Mutating an antibody Fv against a 4VR domain protein

The target was the 4-vinyl reductase 4VR domain-containing protein from Thermococcus paralvinellae.

Target sequence: MLEYSPSLRTLILRGAGYNLARRLIETGEIKDIDDLPKVFLNQKIGLLDIIDESFNRMKVNIYECMSCYKAPLIGRTLCDFEAGLIQGVMEKLIGKNITRELYCWGLGNSFCGFEVIFE

Starting Fv, numbered sequentially along each chain: VH: QVHLVQSGAEVKKPGASVKVSCKASGYNVTDYFMHWVRQAPGQRLEWMGWIRLETGTTRYSQKFQDRVTITRDTSASTAYMELSSLRSEDTAVYYCALSNSVSENYAMDIWGQGTMVTVSS VL: DIVMTQSPDSLAVSLGERATINCKSSQNLLDDTDGKNPLAWYQQKPGQPPKLLFYWASNRYSGVPDRFSGSGSGTDFTLTISSLQAEDVAVYYCHQYRILPLTFGGGTKVEIK

Folding the sequences together gives this model.
């Protein structure tokens, strides 16, 4: 198995998250933003909370995130799959956006935090 | 110049629903959020929710989440707010207002004239 | 929710004198992503919808007379009318649009003394 570079690993994981988002929208499991906490829990991704929402951006936290929960401090973010999933869901529900991970267990935090910025 | 014209005053009984319309005239408003804000007599303004007119995507105040529905008809340049399970404390003037989604000014700068909804037995 | 608290509730000012209205938010409104305070001021006269006076705390909306000024940052904001005129009798509201739900202050009624 080839060892992935950080940028290739990020692309693969974000793509996988985006594909799950597309499937969840297509099956009707996600119909609006208020479905997200329940769906993320049911998919065993983590405990999702939307904490700061404004006109063109929001902040999303995931607690006990499957990708990084209790990960050691390694100086980088680990939740590219969740970033792709959030970006894909928000794209379908609201619009084109950039989702990036700002906080992570890999950075020393006790949760995963994402910023969603809409066009 | 964009103008918002709302439907006329309503008198309703407790338990009924009301649907208030807000028609935009002047030009295309797809680059706007349409807000609904109410004001009970002598009280402060209370934000109920918005609809992003381009996409139809809505966000509601948690207080109203279970009772309010905001929709739009882009072909008629009209938005609607429906409030169900009315109570006497829902007696208020209901305003529609626009904020621009593409300018840096997200403040509500264009307001409808208001619609009085009275809920009484 | 961000609670917006205005003071005073009511203010009586002689014609030509300064009126000062304060607004305090329960949370810091200064947005670290753009350095702006999403705080607006509205004027409302009886039977009329609110009219926008200021956005981003200090940016004057089109058509607002020069005697009005908005200032402040973070949690403390001020609307000032440098020389009160008869047409300025109204209720004034501050409004935050940083975080949903959007919230308004309780209002300050300005009257002629």
């Amino acid at each position: 198995m080839l060892e992935y570079s950080p940028s290739l690993r990020t692309l693969i994981l974000r793509g996988a998250g985006y594909n799950l988002a597309r499937r969840l929208i297509e099956t009707g499991e996600i119909k609006d933003i208020d479905d997200l906490p329940k769906v993320f829990l049911n998919q065993k991704i983590g405990l999702l909370d939307i904490i700061d929402e404004s006109f063109n951006r929001m902040k999303v936290n995931i607690y006990e995130c499957m990708s990084c929960y209790k990960a050691p401090l390694i100086g980088r973010t680990l939740c590219d799959f969740e970033a792709g999933l959030i970006q894909g869901v928000m794209e379908k529900l609201i619009g084109k956006n950039i989702t990036r991970e700002l906080y992570c267990w890999g950075l020393g935090n006790s949760f995963c935090g994402f910023e969603v910025i809409f066009e | 110049q964009v103008h918002l014209v709302q439907s006329g005053a309503e008198v309703k009984k407790p338990g009924a629903s009301v649907k208030v319309s807000c028609k935009a005239s002047g030009y295309n408003v797809t680059d706007y959020f349409m807000h609904w804000v109410r004001q009970a007599p002598g009280q402060r303004l209370e934000w109920m929710g918005w609809i992003r007119l381009e996409t139809g995507t809505t966000r509601y105040s948690q207080k109203f989440q279970d009772r309010v529905t905001i929709t739009r008809d882009t072909s008629a340049s009209t938005a609607y707010m429906e409030l169900s399970s009315l109570r006497s404390e829902d007696t208020a003037v209901y305003y529609c207002a626009l904020s621009n989604s593409v300018s840096e000014n997200y403040a509500m700068d264009i307001w409808g004239q208001g619609t009085m909804v009275t809920v009484s037995s | 929710d961000i609670v917006m608290t205005q003071s005073p509730d009511s203010l009586a000012v002689s014609l030509g004198e300064r009126a000062t209205i304060n607004c305090k938010s329960s949370q810091n409104l200064l947005d670290d992503t753009d350095g702006k305070n999403p705080l607006a001021w509205y004027q409302q006269k009886p039977g009329q919808p609110p009219k926008l006076l200021f956005y981003w705390a200090s940016n004057r909306y089109s058509g607002v007379p020069d005697r009005f000024s908005g200032s402040g940052s973070g949690t403390d904001f001020t609307l000032t009318i440098s020389s009160l005129q008869a047409e300025d009798v109204a209720v004034y509201y501050c409004h935050q649009y940083r975080i949903l739900p959007l919230t308004f202050g309780g209002g300050t009624k300005v009257e002629i003394k």

None of these binders was made or tested, and all structures and binding effects are computed predictions.

The first design combined heavy-chain R59L with light-chain I99Y and L102I. R59, in CDR-H2, had formed salt bridges with target D34 and E53 and rested against I33. In CDR-L3, I99 had touched target D52, while L102 grazed F55. The mutations were expected to weaken binding sharply, and the starting Fv stayed the baseline. No reliable pose emerged. Removing a positive charge beside acidic residues may have hurt, though the light-chain changes could share the blame.

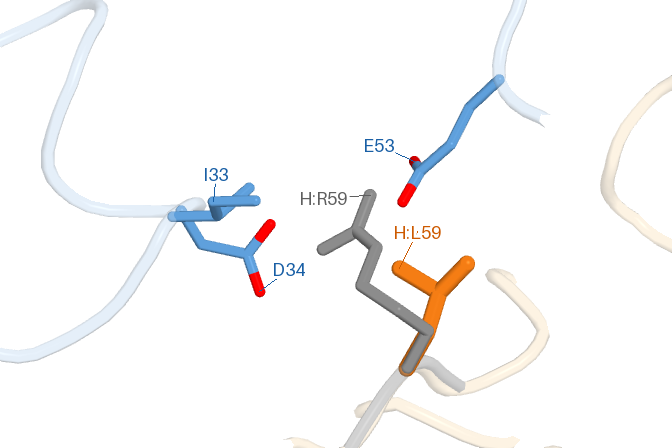
Heavy-chain R59L overlaid on the earlier pose near target I33, D34 and E53, with the old side chain gray, the new one orange and target residues blue. Only one of the repeated predictions is pictured each time, with dashes for its possible hydrogen bonds; the text follows the consensus of the predictions, so the two can differ.

Next came heavy-chain R52L and Y106A with light-chain Y97W. R52, in CDR-H2, had hydrogen-bonded to the backbone of target F55, a loop residue that Y106 (CDR-H3) and Y97 (CDR-L3) both leaned against. In simulations, this variant was predicted to bind far less favorably than the baseline. It had no dependable pose, so all that can be inferred is that disturbing several neighbors of F55 at once may have been too much.

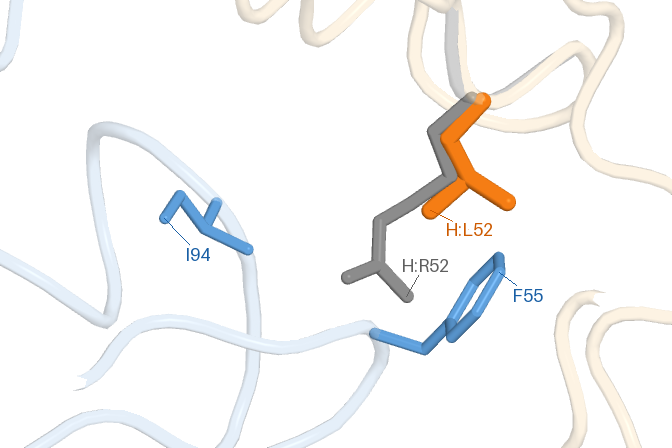
Heavy-chain R52L overlaid on the earlier pose beside target F55 and I94.

Heavy-chain S99Y and Y106Q both altered CDR-H3, where S99 had only brushed target F55 and Y106 had packed against it. Our model suggested that the pair enhanced recognition of the target, and it became the baseline. Y99 lay against target F55 and N56, and Q106 hydrogen-bonded to N56. The pose shifted, bringing heavy-chain F33 and W50 onto target I94 and F33 onto F118, while light-chain T33 lost its hydrogen bond to target R57 and Y97 left F55. Broader hydrophobic contact and a polar partner for N56 probably helped, but neither mutation could be credited alone.

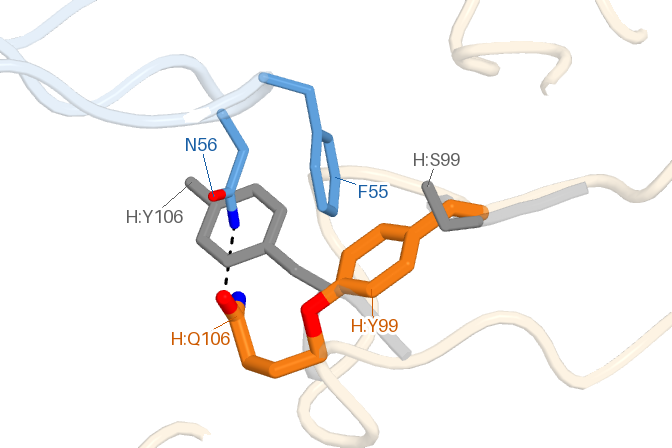
Heavy-chain S99Y and Y106Q by target F55 and N56, with the old binder overlaid on the new pose.

Heavy-chain W50L replaced a CDR-H2 tryptophan that now touched both target F55 and I94. It was expected to weaken binding greatly and was dropped. The model could not place this variant with confidence. Leucine is also hydrophobic, but probably lacked the broad surface needed to span those target side chains.

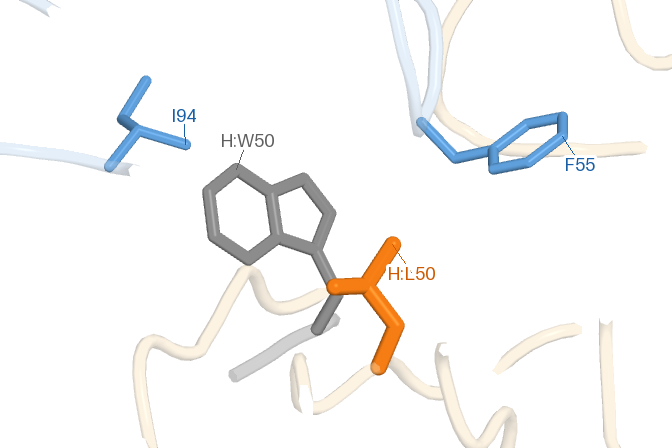
Heavy-chain W50L beside target F55 and I94.

Another design joined heavy-chain R52L to light-chain D34N and Y97A. In the shifted pose, R52 had packed against target I94 and hydrogen-bonded to the backbone of I94 and E119. D34, in CDR-L1, had formed a salt bridge with target R57, and the Y97 backbone had bonded to target S54. Simulations predicted much less favorable binding for this variant than for the baseline. L52 still touched I94, but all those polar links disappeared, and another pose shift pulled heavy-chain F33 and W50 off I94. New contacts from heavy-chain T57 and T58 apparently could not compensate.

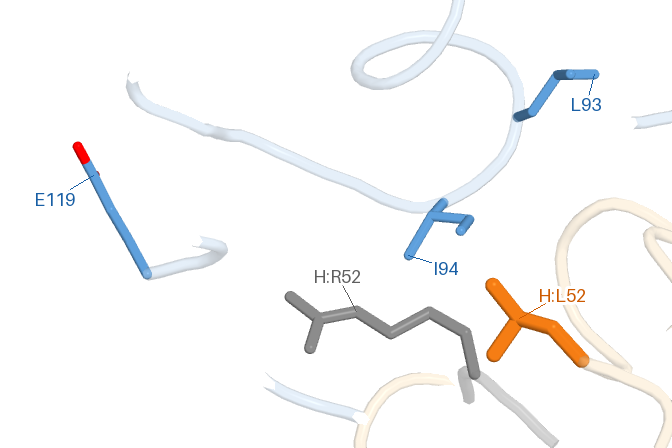
Heavy-chain R52L near target L93, I94 and E119.

Heavy-chain T55R and R59K were then tried together in CDR-H2. T55 had nestled against target helix residues L93 and I94, hydrogen-bonding to the L93 backbone, while R59 bridged target D34 and E53. Our model suggested that the pair severely hindered recognition, and it found no trustworthy pose. Arginine may have crowded the helix, or lysine, despite keeping the charge, may have failed to reach both acids.

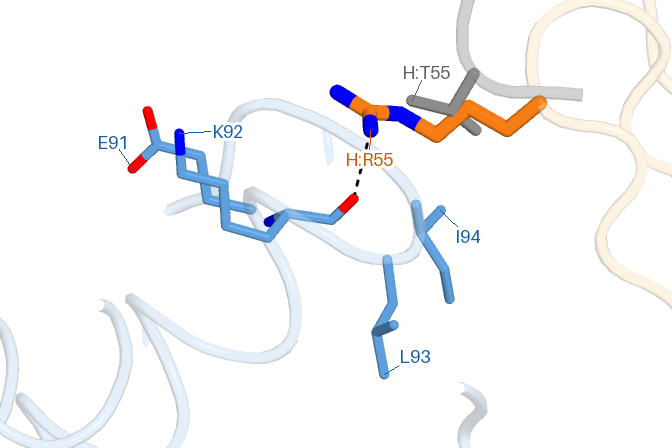
Heavy-chain T55R alongside target E91, K92, L93 and I94.

Light-chain Y97W was tried alone, at a position whose backbone hydrogen-bonded to target S54. It was expected to improve binding and joined the baseline. W97 kept that bond and also reached target F55, probably thanks to its larger ring system. The same mutation had been part of an earlier setback, so a poor combination need not condemn each member.

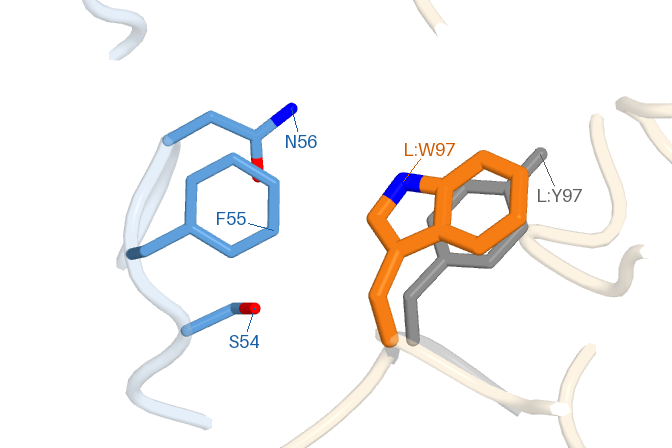
Light-chain Y97W next to target S54, F55 and N56.

Heavy-chain Y99R replaced the tyrosine that packed against target F55 and N56 and hydrogen-bonded to N56. In simulations, the variant was predicted to bind less favorably than the baseline, and it was set aside. R99 held on to F55 but not N56, and heavy-chain F33 and S101 lost their packing on target F118 and E119. In this setting, arginine seemed to gain too little to offset those losses.

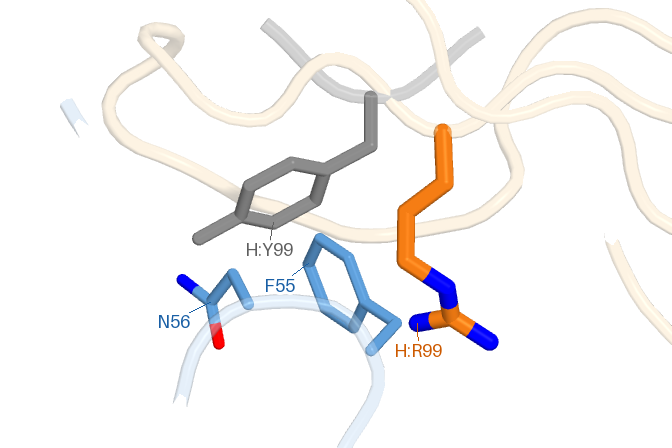
Heavy-chain Y99R beside target F55 and N56.

Heavy-chain R59E reversed the charge of the residue paired with target D34 and E53. Our model suggested that it strongly hindered recognition, leaving the baseline unchanged. No credible pose was found. Glutamate would forfeit the salt bridges and likely repel these acids, and this lone mutation gave the clearest evidence that R59 mattered.

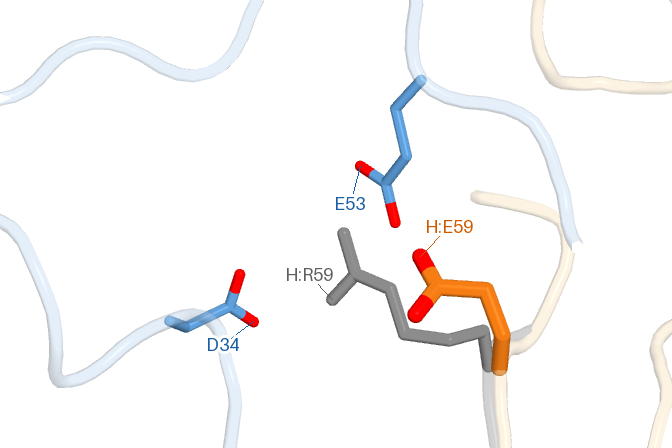
Heavy-chain R59E overlaid on the earlier pose near target D34 and E53.

The next design combined heavy-chain T55A with light-chain W97Y and L100S. T55 had held target L93 and I94, and W97 had contacted target S54 and F55. L100, in CDR-L3, had packed against target E53 and S54, with a backbone-to-backbone hydrogen bond to E53. The set was expected to weaken binding and was not kept. Y97 preserved the tryptophan's contacts, but A55 lost its hydrogen bond and most of its packing, and S100 retained only the backbone bond. The smaller side chains probably left the interface less well filled.

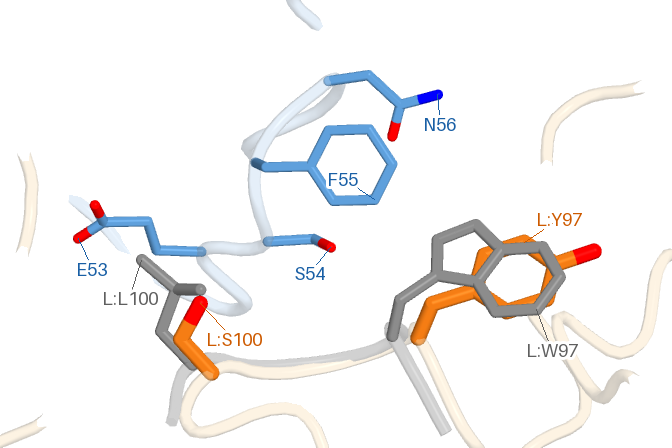
Light-chain L100S and W97Y along target E53, S54, F55 and N56.

Heavy-chain H35R and R52K followed. H35, in CDR-H1, had rested against target F55, and R52 had bonded to the backbone of target I94 and E119. The simulated variant was predicted to bind far less favorably than the baseline and had no convincing pose. A long, charged arginine may have fitted poorly beside F55, and lysine offers fewer hydrogen-bond donors than the arginine it replaced.

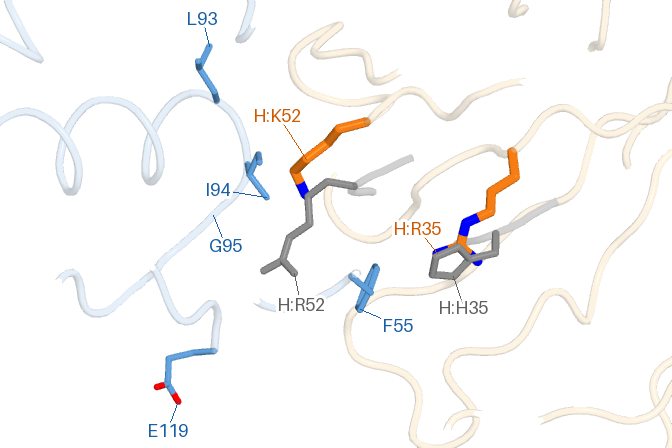
Heavy-chain R52K and H35R near target F55, L93, I94, G95 and E119.

Heavy-chain W50F, R59F and S101N came as a group. W50 had spanned target F55 and I94, R59 had paired with target D34 and E53, and S101, in CDR-H3, had touched target E119 and bonded to its backbone. Our model suggested that the group badly hindered recognition, so it was discarded. F50 kept only F55, F59 made no lasting contact, and N101 touched E119 without the hydrogen bond. The lost salt bridges and smaller ring were plausible causes, consistent with the single mutations at 59 and 50.

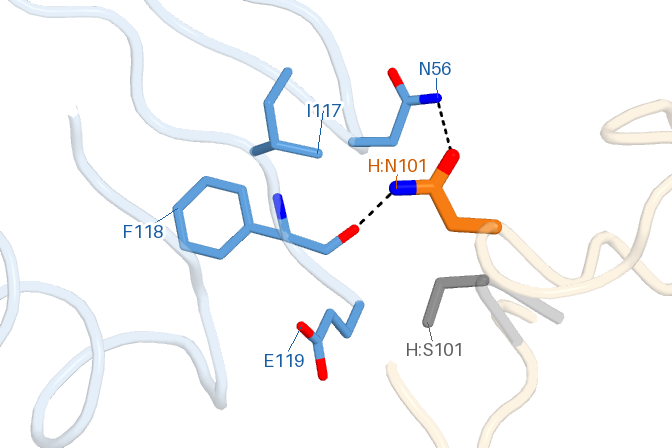
Heavy-chain S101N near target N56, I117, F118 and E119.

Light-chain L102Y enlarged a CDR-L3 residue that now packed against target F55. It was expected to weaken binding substantially, and the baseline stood. Y102 packed on target S54 and F55 and hydrogen-bonded to the backbone of E53 and S54, while heavy-chain F33 and W50 lost touch with F55. The tyrosine may have fitted awkwardly among its current neighbors, but the contacts did not clearly explain so large a drop.

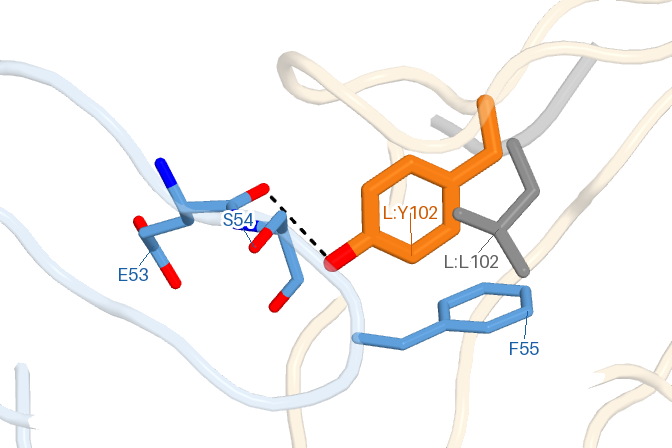
Light-chain L102Y against target E53, S54 and F55.

Heavy-chain Y99R was then combined with light-chain I99S and L102Y. Heavy-chain Y99 had contacted target F55 and N56, light-chain I99 had touched D52, and L102 had touched F55. In simulations, this variant was predicted to bind more favorably than the baseline, which it replaced. The pose shifted, and R99 packed against F55 and hydrogen-bonded to its backbone. Y102 again bonded to the backbone of E53 and S54, S99 only skimmed D52 and E53, and light-chain T33 settled against target R57. Heavy-chain F33 and W50 again left F55, so that loss was tolerable here. Y99R and L102Y had each been unfavorable alone, suggesting that they accommodated each other or that the small serine allowed a better fit. I99S was never tried alone.

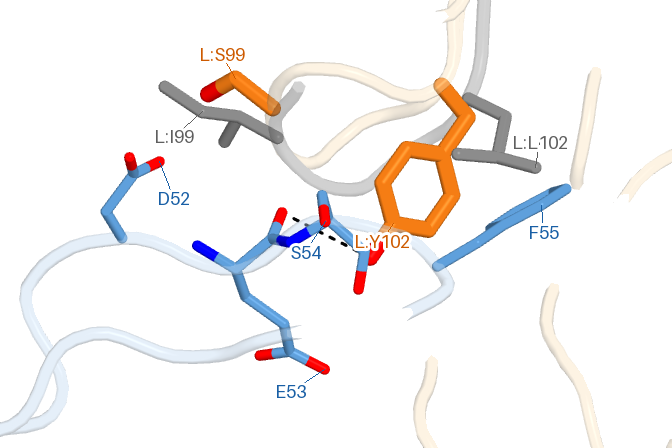
Light-chain L102Y and I99S along target D52, E53, S54 and F55.

That design was the best overall, with a confidently modelled interface and far better predicted binding than the start. It carried heavy-chain S99R and Y106Q and light-chain Y97W, I99S and L102Y.

Final sequence: VH: QVHLVQSGAEVKKPGASVKVSCKASGYNVTDYFMHWVRQAPGQRLEWMGWIRLETGTTRYSQKFQDRVTITRDTSASTAYMELSSLRSEDTAVYYCALRNSVSENQAMDIWGQGTMVTVSS VL: DIVMTQSPDSLAVSLGERATINCKSSQNLLDDTDGKNPLAWYQQKPGQPPKLLFYWASNRYSGVPDRFSGSGSGTDFTLTISSLQAEDVAVYYCHQWRSLPYTFGGGTKVEIK

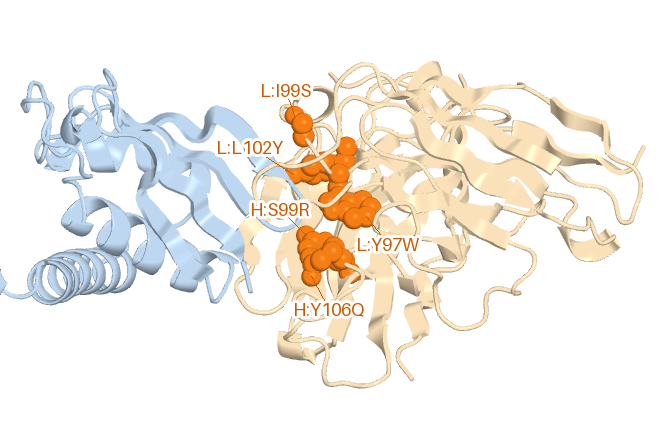
The final complex, with the target pale blue, the binder pale orange and side chains that differ from the start as orange spheres.

The predictions favor a binder that surrounds target F55 with rings and long side chains, here heavy-chain H35 and R99 and light-chain H95, W97 and Y102, while hydrogen-bonding to the backbone from E53 to F55. At the target's L93 and I94, they favor a large aromatic at heavy-chain 50, with R52, T55 and T57 reaching the backbone. Target D34 and E53 call for arginine at heavy-chain 59, where every design with a replacement fared far worse. In the final model, light-chain D31 and D32 also complemented target R57 and K59, and light-chain R98 paired with D52.

The predictions argue against an acid at heavy-chain 59 or a smaller residue at heavy-chain 50 and, less directly, against replacing heavy-chain R52 or trimming heavy-chain T55 and light-chain L100. They favor heavy-chain R99 and light-chain Y102 only in combination, accompanied here by light-chain S99.